The target is a MoaF-like domain-containing protein.

Target sequence: MSKFFAEKFVTVSYDGLVATNKYNTDASQVEYEIIEGPGKGSKGKSSCEWNEVSEGVYLISWQEDSGATVVHLDDFKKGTSMTFFSTANNEFYRLKGTLVVKDNGLSS

Starting minibinder: SKMTLSELFVENRDKAKRAVSFFFHMSGEAGLAEGFDPDSDDDIKKATEILVKKYDEDTLVRVFRSTFLNQ

All structures here are computed, not measured, as is every judgment of whether a mutation strengthens, weakens or preserves binding.

The first round puts leucine in place of the binder's Phe22, a helix 2 residue that packs against the target's Leu17, Tyr93 and Leu95 and hydrogen-bonds to Tyr93 through its backbone. Following this mutation, the target is predicted to be bound less well than by the starting design, which remains the current lead. No reliable pose emerges. Leucine may fill this hydrophobic patch less completely than the ring does.

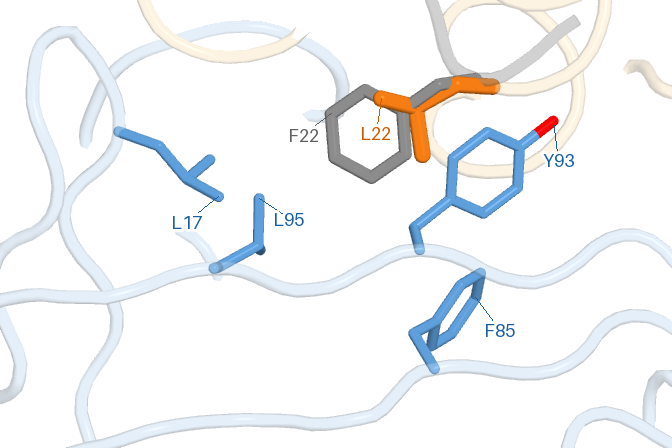
Leucine in place of Phe22 near target Leu17, Phe85, Tyr93 and Leu95, with the old side chain gray, the new one orange and target residues blue. Here and below, any dashes link polar atoms that lie close in one sampled model; a bond that most other predictions lack is treated as absent in the text.

Round two tries phenylalanine in place of Met26 and tyrosine in place of Arg62. The methionine, on helix 2, touches the target's Ile34 and Pro38; the arginine, on helix 4, lies against target Gly16 and forms a salt bridge with Asp15. The pair makes the binder's predicted binding far worse, with no dependable pose. Crowding at 26 or the lost charge at 62 could be responsible.

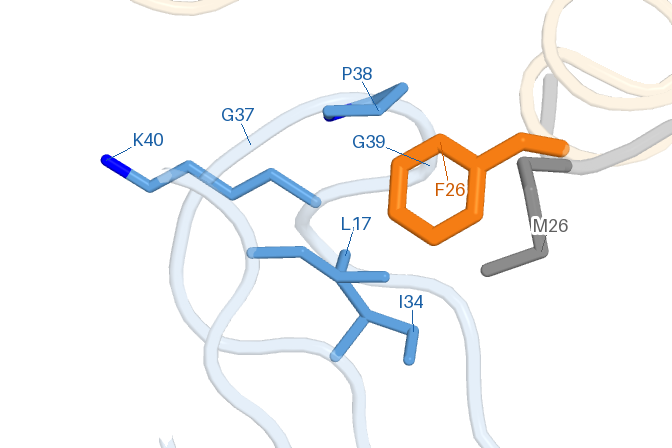
Phenylalanine in place of Met26, overlaid on the earlier pose, near target Leu17, Ile34 and Pro38.

Round three combines leucine in place of Phe23, which rests on the target's Pro38, with arginine in place of Val63, which touches target Gly16 and Leu17. Given these mutations, computed binding drops sharply, and the binder's placement is uncertain. A long, charged arginine may fit poorly so close to the target's backbone, though the loss of ring-on-proline packing could matter too.

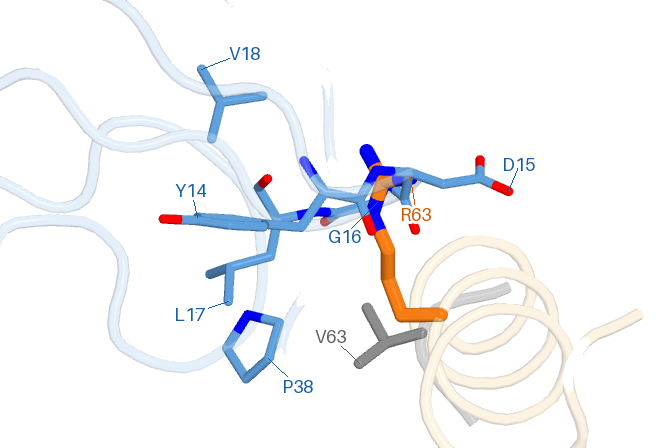
Arginine in place of Val63, overlaid on the earlier pose, near target Asp15, Gly16, Leu17 and Pro38.

Round four puts asparagine in place of Phe22, the ring against the target's Leu17, Tyr93 and Leu95. Carrying it, the binder forms a modelled interaction much weaker than that of the current lead. The pose is unresolved, but a small polar amide is probably a poor match for these nonpolar surfaces.

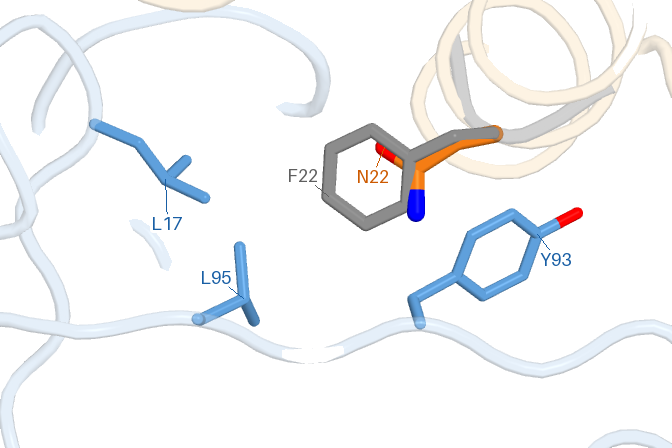
Asparagine in place of Phe22, overlaid on the earlier pose, near target Leu17, Tyr93 and Leu95.

Round five tests histidine in place of Arg18, on helix 2, which hydrogen-bonds to the backbone of the target's Phe92. Once histidine is introduced, the predicted interaction persists about unaltered, and the current lead stays. His18 bonds to target Glu91 instead, while the binder's Phe22 loses touch with target Leu95. One polar contact with this strand seems able to stand in for another.

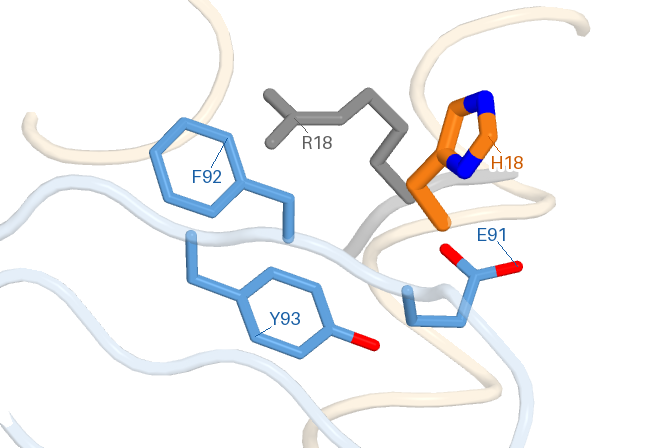
Histidine in place of Arg18, near target Glu91, Phe92 and Tyr93.

Round six pairs asparagine in place of Arg18, the partner of the target's Phe92 backbone, with methionine in place of Phe68, which packs against target Tyr93 from helix 4. Following both, the target is expected to be bound less well than by the current lead. Without a trustworthy pose, the cause could be asparagine's short reach, the missing aromatic contact, or both.

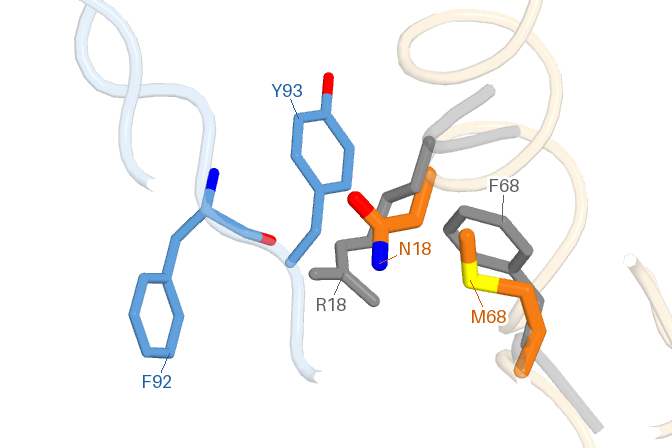
Asparagine in place of Arg18 and methionine in place of Phe68, near target Phe92 and Tyr93.

Round seven puts isoleucine in place of Leu60, a helix 4 residue touching the target's Pro38. In the model, this makes the binder bind far worse and leaves its position in doubt. The two side chains are equally large, so shape is the likely issue: isoleucine branches next to the backbone, which may disturb the helix or its fit against the proline.

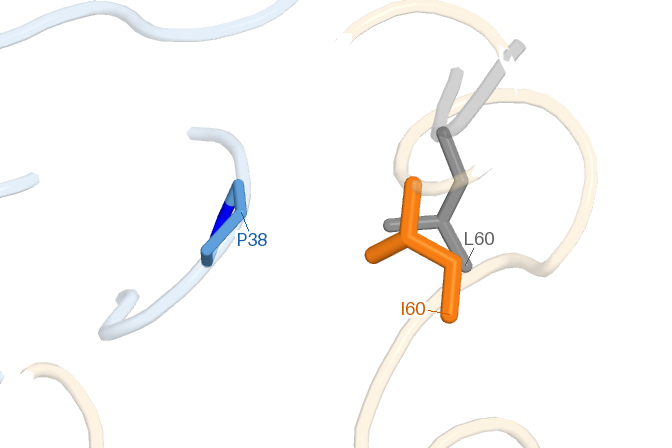
Isoleucine in place of Leu60, near target Pro38.

Round eight tries leucine in place of Met26, which contacts the target's Ile34 and Pro38. Given this mutation, predicted binding rises, and the variant becomes the current lead. Leu26 keeps both contacts, adds target Leu17 and hydrogen-bonds through its backbone to target Ser42. A compact, less flexible hydrophobic side chain appears to seat the helix better here.

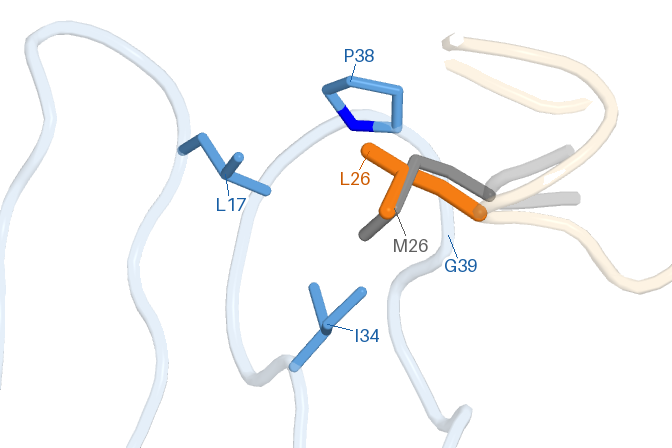
Leucine in place of Met26, near target Leu17, Ile34, Pro38 and Gly39.

Round nine combines tryptophan in place of Leu60, which meets the target's Pro38, with alanine in place of Phe68, which meets target Tyr93. Carrying both, the binder forms a computed interaction much weaker than the current lead's, and no convincing pose is found. Tryptophan may overfill one site while alanine leaves a gap at the other; their effects cannot be separated.

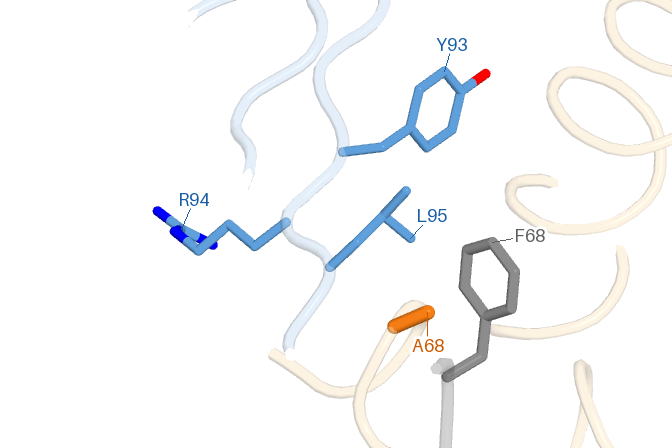
Alanine in place of Phe68, overlaid on the earlier pose, near target Tyr93, Arg94 and Leu95.

Round ten returns to leucine in place of Phe22, now alongside Leu26. The ring packs against the target's Leu17, Tyr93 and Leu95. Once leucine is introduced, the predicted interaction holds roughly steady, and the current lead keeps phenylalanine. Leu22 touches target Phe85 and Tyr93 and retains the backbone hydrogen bond, while the binder's Tyr55 gains contact with target Lys40. The contrast with round one suggests that Leu26 makes a smaller neighbor tolerable.

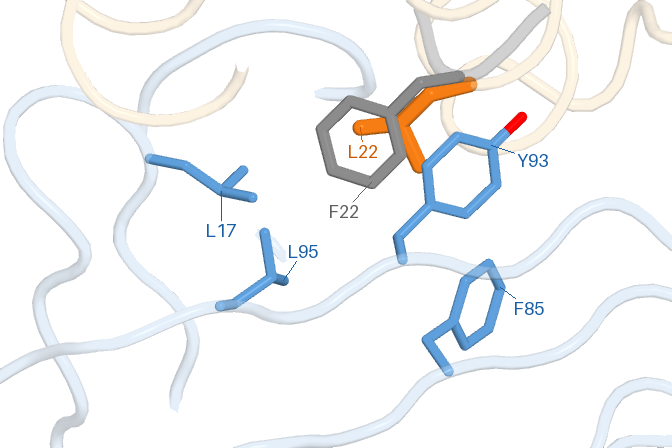
Leucine in place of Phe22, near target Leu17, Phe85, Tyr93 and Leu95.

Round eleven puts leucine in place of Arg18, which bonds to the target's Phe92 backbone and here also leans on Tyr93. Following this mutation, the target is predicted to be bound far less well than by the current lead. No pose is well supported. Unlike arginine or histidine, leucine has no side-chain hydrogen bond to offer the strand, which plausibly explains the loss.

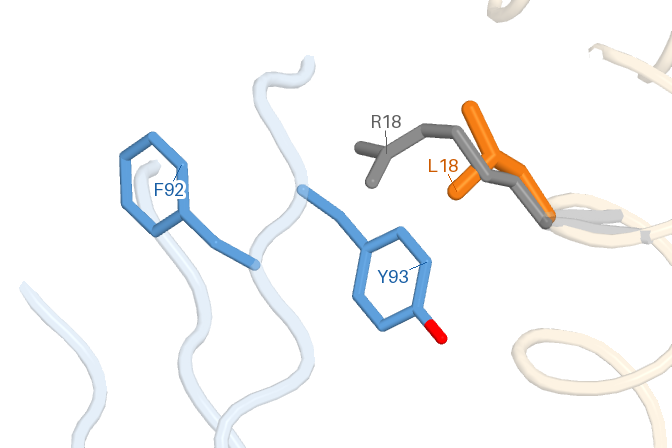
Leucine in place of Arg18, overlaid on the earlier pose, near target Phe92 and Tyr93.

Round twelve tests serine in place of Thr59, on helix 4, which lies against the target's Gly16. This makes the binder bind better in the computation, and Ser59 joins the current lead. Serine still touches Gly16. Elsewhere, the binder's Phe22 and Leu26 lose contact with target Leu17, and its Tyr55 loses a hydrogen bond to the target's Gly39 backbone. These contacts do not explain the gain.

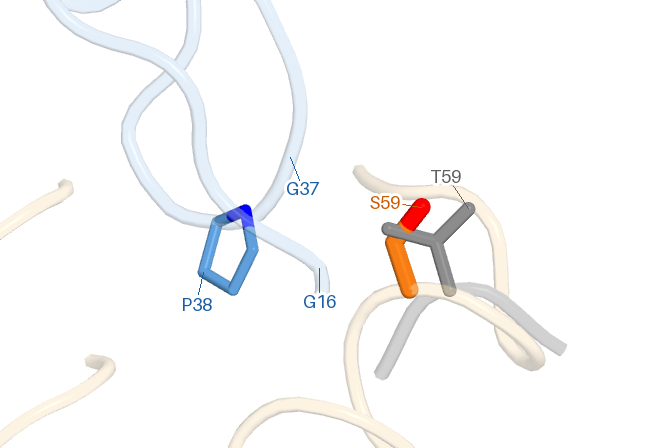
Serine in place of Thr59, near target Gly16, Gly37 and Pro38.

Round thirteen tries tryptophan in place of Arg18 and asparagine in place of Arg62. The first arginine bonds to the target's Phe92 backbone; the second packs against target Asp15 and Gly16 and forms the salt bridge to Asp15. Given this pair, expected binding drops steeply, with no credible pose. Bulk beside the strand or loss of the salt bridge may be to blame.

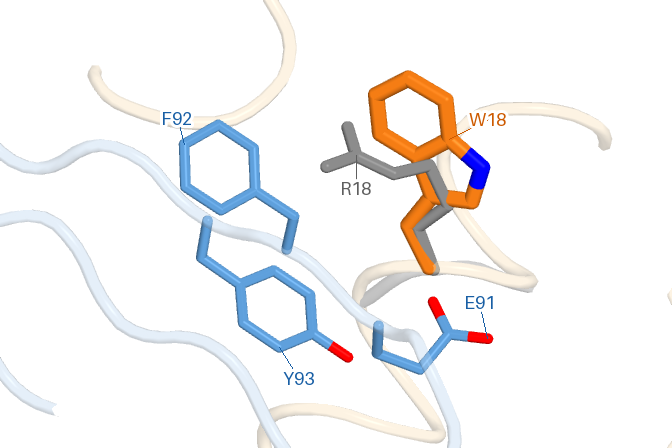
Tryptophan in place of Arg18, overlaid on the earlier pose, near target Glu91, Phe92 and Tyr93.

Round fourteen pairs lysine in place of Arg62, the salt-bridge partner of the target's Asp15, with tryptophan in place of Phe68, the ring against target Tyr93. Carrying these, the binder forms a predicted interaction far weaker than the current lead's. Lys62 still touches Asp15 and Gly16, but the salt bridge is gone; Trp68 still touches Tyr93. Positive charge alone may not reproduce arginine's geometry, although the larger ring could also contribute.

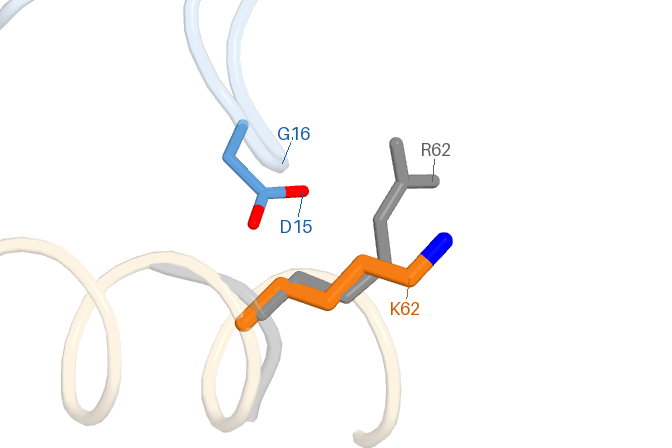
Lysine in place of Arg62, near target Asp15 and Gly16.

Round fifteen puts tryptophan in place of Phe22, which now packs against the target's Phe85, Tyr93 and Leu95 and keeps its backbone bond to Tyr93. Once tryptophan is introduced, the modelled interaction weakens. Trp22 touches the same three residues but loses the hydrogen bond, suggesting that the larger ring nudges the helix out of position.

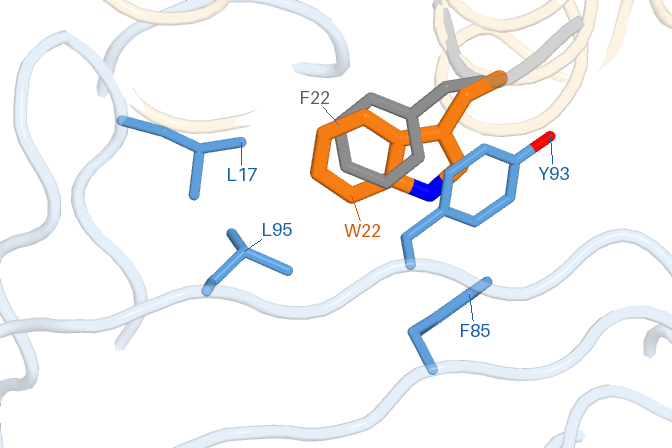
Tryptophan in place of Phe22, near target Leu17, Phe85, Tyr93 and Leu95.

Round sixteen tries isoleucine in place of Phe22, at the same patch of target Phe85, Tyr93 and Leu95. Following this mutation, the target is expected to be bound far less well than by the current lead, and the pose is uncertain. Since leucine was tolerated in round ten, hydrophobicity alone seems insufficient; branching beside the helix backbone may be the problem.

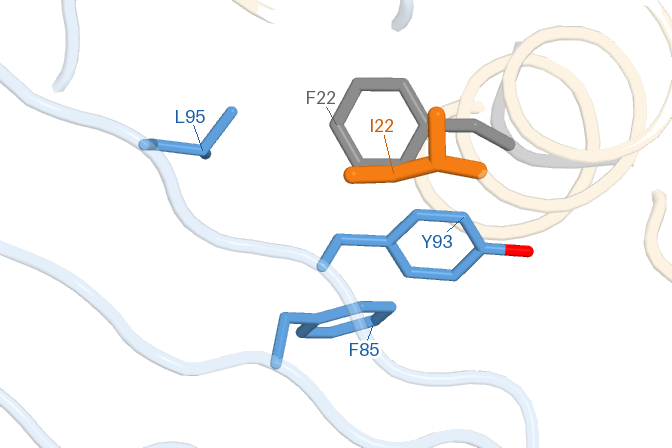
Isoleucine in place of Phe22, near target Phe85, Tyr93 and Leu95.

Round seventeen combines asparagine in place of Val63 with histidine in place of Ser66, both on helix 4. The valine touches the target's Gly16 and Pro38 and shares a backbone-to-backbone hydrogen bond with Asp15; the serine packs against Asp15 and bonds to its backbone. Together, the mutations improve predicted binding, and both enter the current lead.

Asn63 keeps the backbone bond, adds a hydrogen bond to the target's Tyr14 backbone and packs against Gly16 and Leu17. His66 touches target Tyr14 and Asp15 and bonds to the Lys96 backbone. The binder's Phe22 and Leu26 regain target Leu17, and its Arg18 regains target Tyr93. Satisfying exposed backbone groups probably helps, but neither mutation can be credited alone.

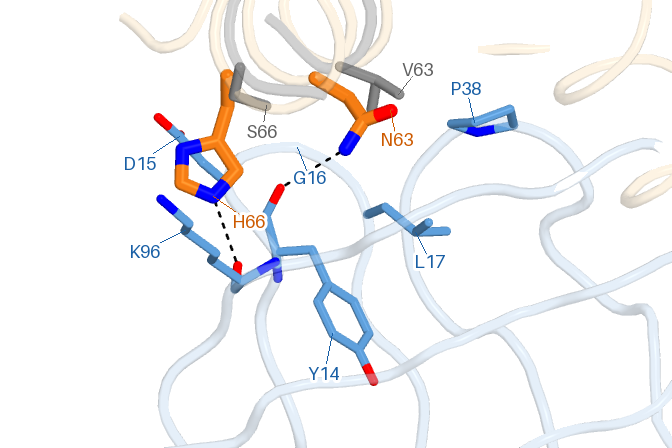
Asparagine in place of Val63 and histidine in place of Ser66, near target Tyr14, Asp15, Gly16, Leu17 and Lys96.

Round eighteen puts glutamate in place of Leu26, which packs against the target's Leu17, Ile34 and Pro38 and bonds through its backbone to Ser42. Given this mutation, computed binding drops heavily, and no reliable pose remains. Burying a negative charge among these nonpolar residues is probably costly.

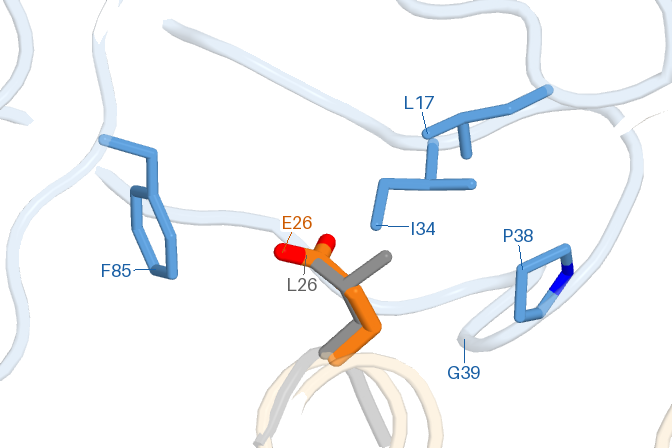
Glutamate in place of Leu26, overlaid on the earlier pose, near target Leu17, Ile34, Pro38 and Phe85.

Round nineteen pairs tyrosine in place of Phe22 with leucine in place of Phe23. The first ring contacts the target's Leu17, Phe85, Tyr93 and Leu95, and the second its Pro38. Carrying both, the binder forms a predicted interaction much weaker than the current lead's, with its placement unresolved. The added hydroxyl may lack a partner, or the proline may need an aromatic neighbor. Leu23 appears here and in round three, but never alone.

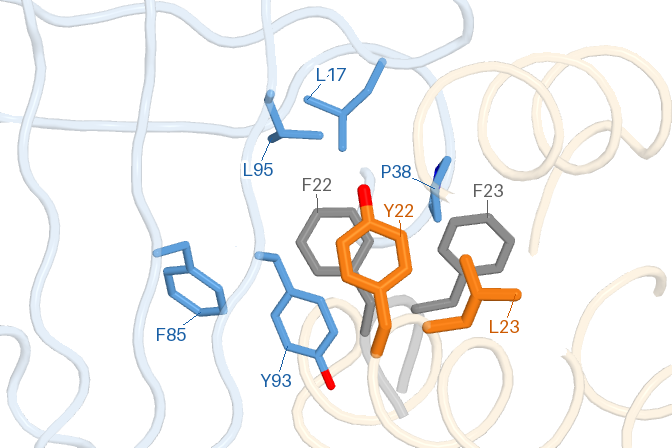
Tyrosine in place of Phe22 and leucine in place of Phe23, near target Leu17, Pro38, Phe85, Tyr93 and Leu95.

The best design overall comes from round seventeen and carries Leu26, Ser59, Asn63 and His66. It is predicted to bind far better than the starting design, with a confidently modelled interface.

Final sequence: SKMTLSELFVENRDKAKRAVSFFFHLSGEAGLAEGFDPDSDDDIKKATEILVKKYDEDSLVRNFRHTFLNQ

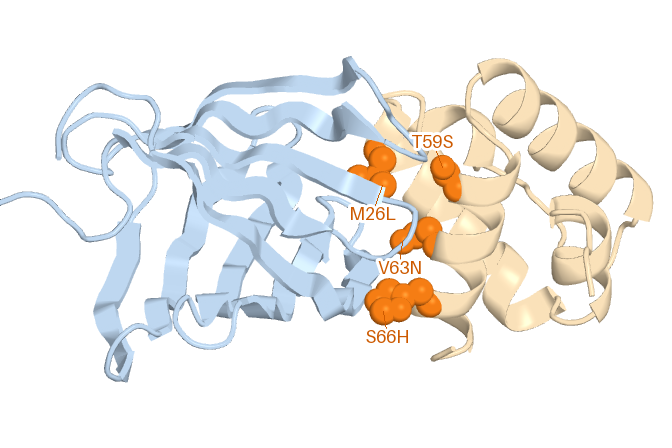
The final complex, with the target pale blue, the binder pale orange and side chains that differ from the start as orange spheres.

Against this target, the predictions favor a closely fitted hydrophobic core. Binder position 22 does best with phenylalanine against the target's Leu17, Phe85, Tyr93 and Leu95, with leucine tolerated alongside Leu26. Position 26 favors leucine against target Leu17, Ile34 and Pro38, and position 60 favors leucine against the same proline. The binder's Phe23, on target Pro38, and Phe68, on target Tyr93, are worth keeping, though both were changed only in combination.

Around that core, the predictions favor well-placed polar groups. Binder position 18 suits arginine or histidine, which can hydrogen-bond to the target strand at Glu91 and Phe92. Serine at 59 and arginine at 62 face the target's loop at Asp15 and Gly16, and in the final model both also reach target Glu36; Arg62 was likewise never changed alone. Asparagine at 63 and histidine at 66 are favored as a pair, engaging the target's backbone at Tyr14 and Lys96.

The predictions argue against isoleucine at binder positions 22 and 60, tryptophan or asparagine at 22, negative charge at 26, and a purely nonpolar side chain such as leucine at 18.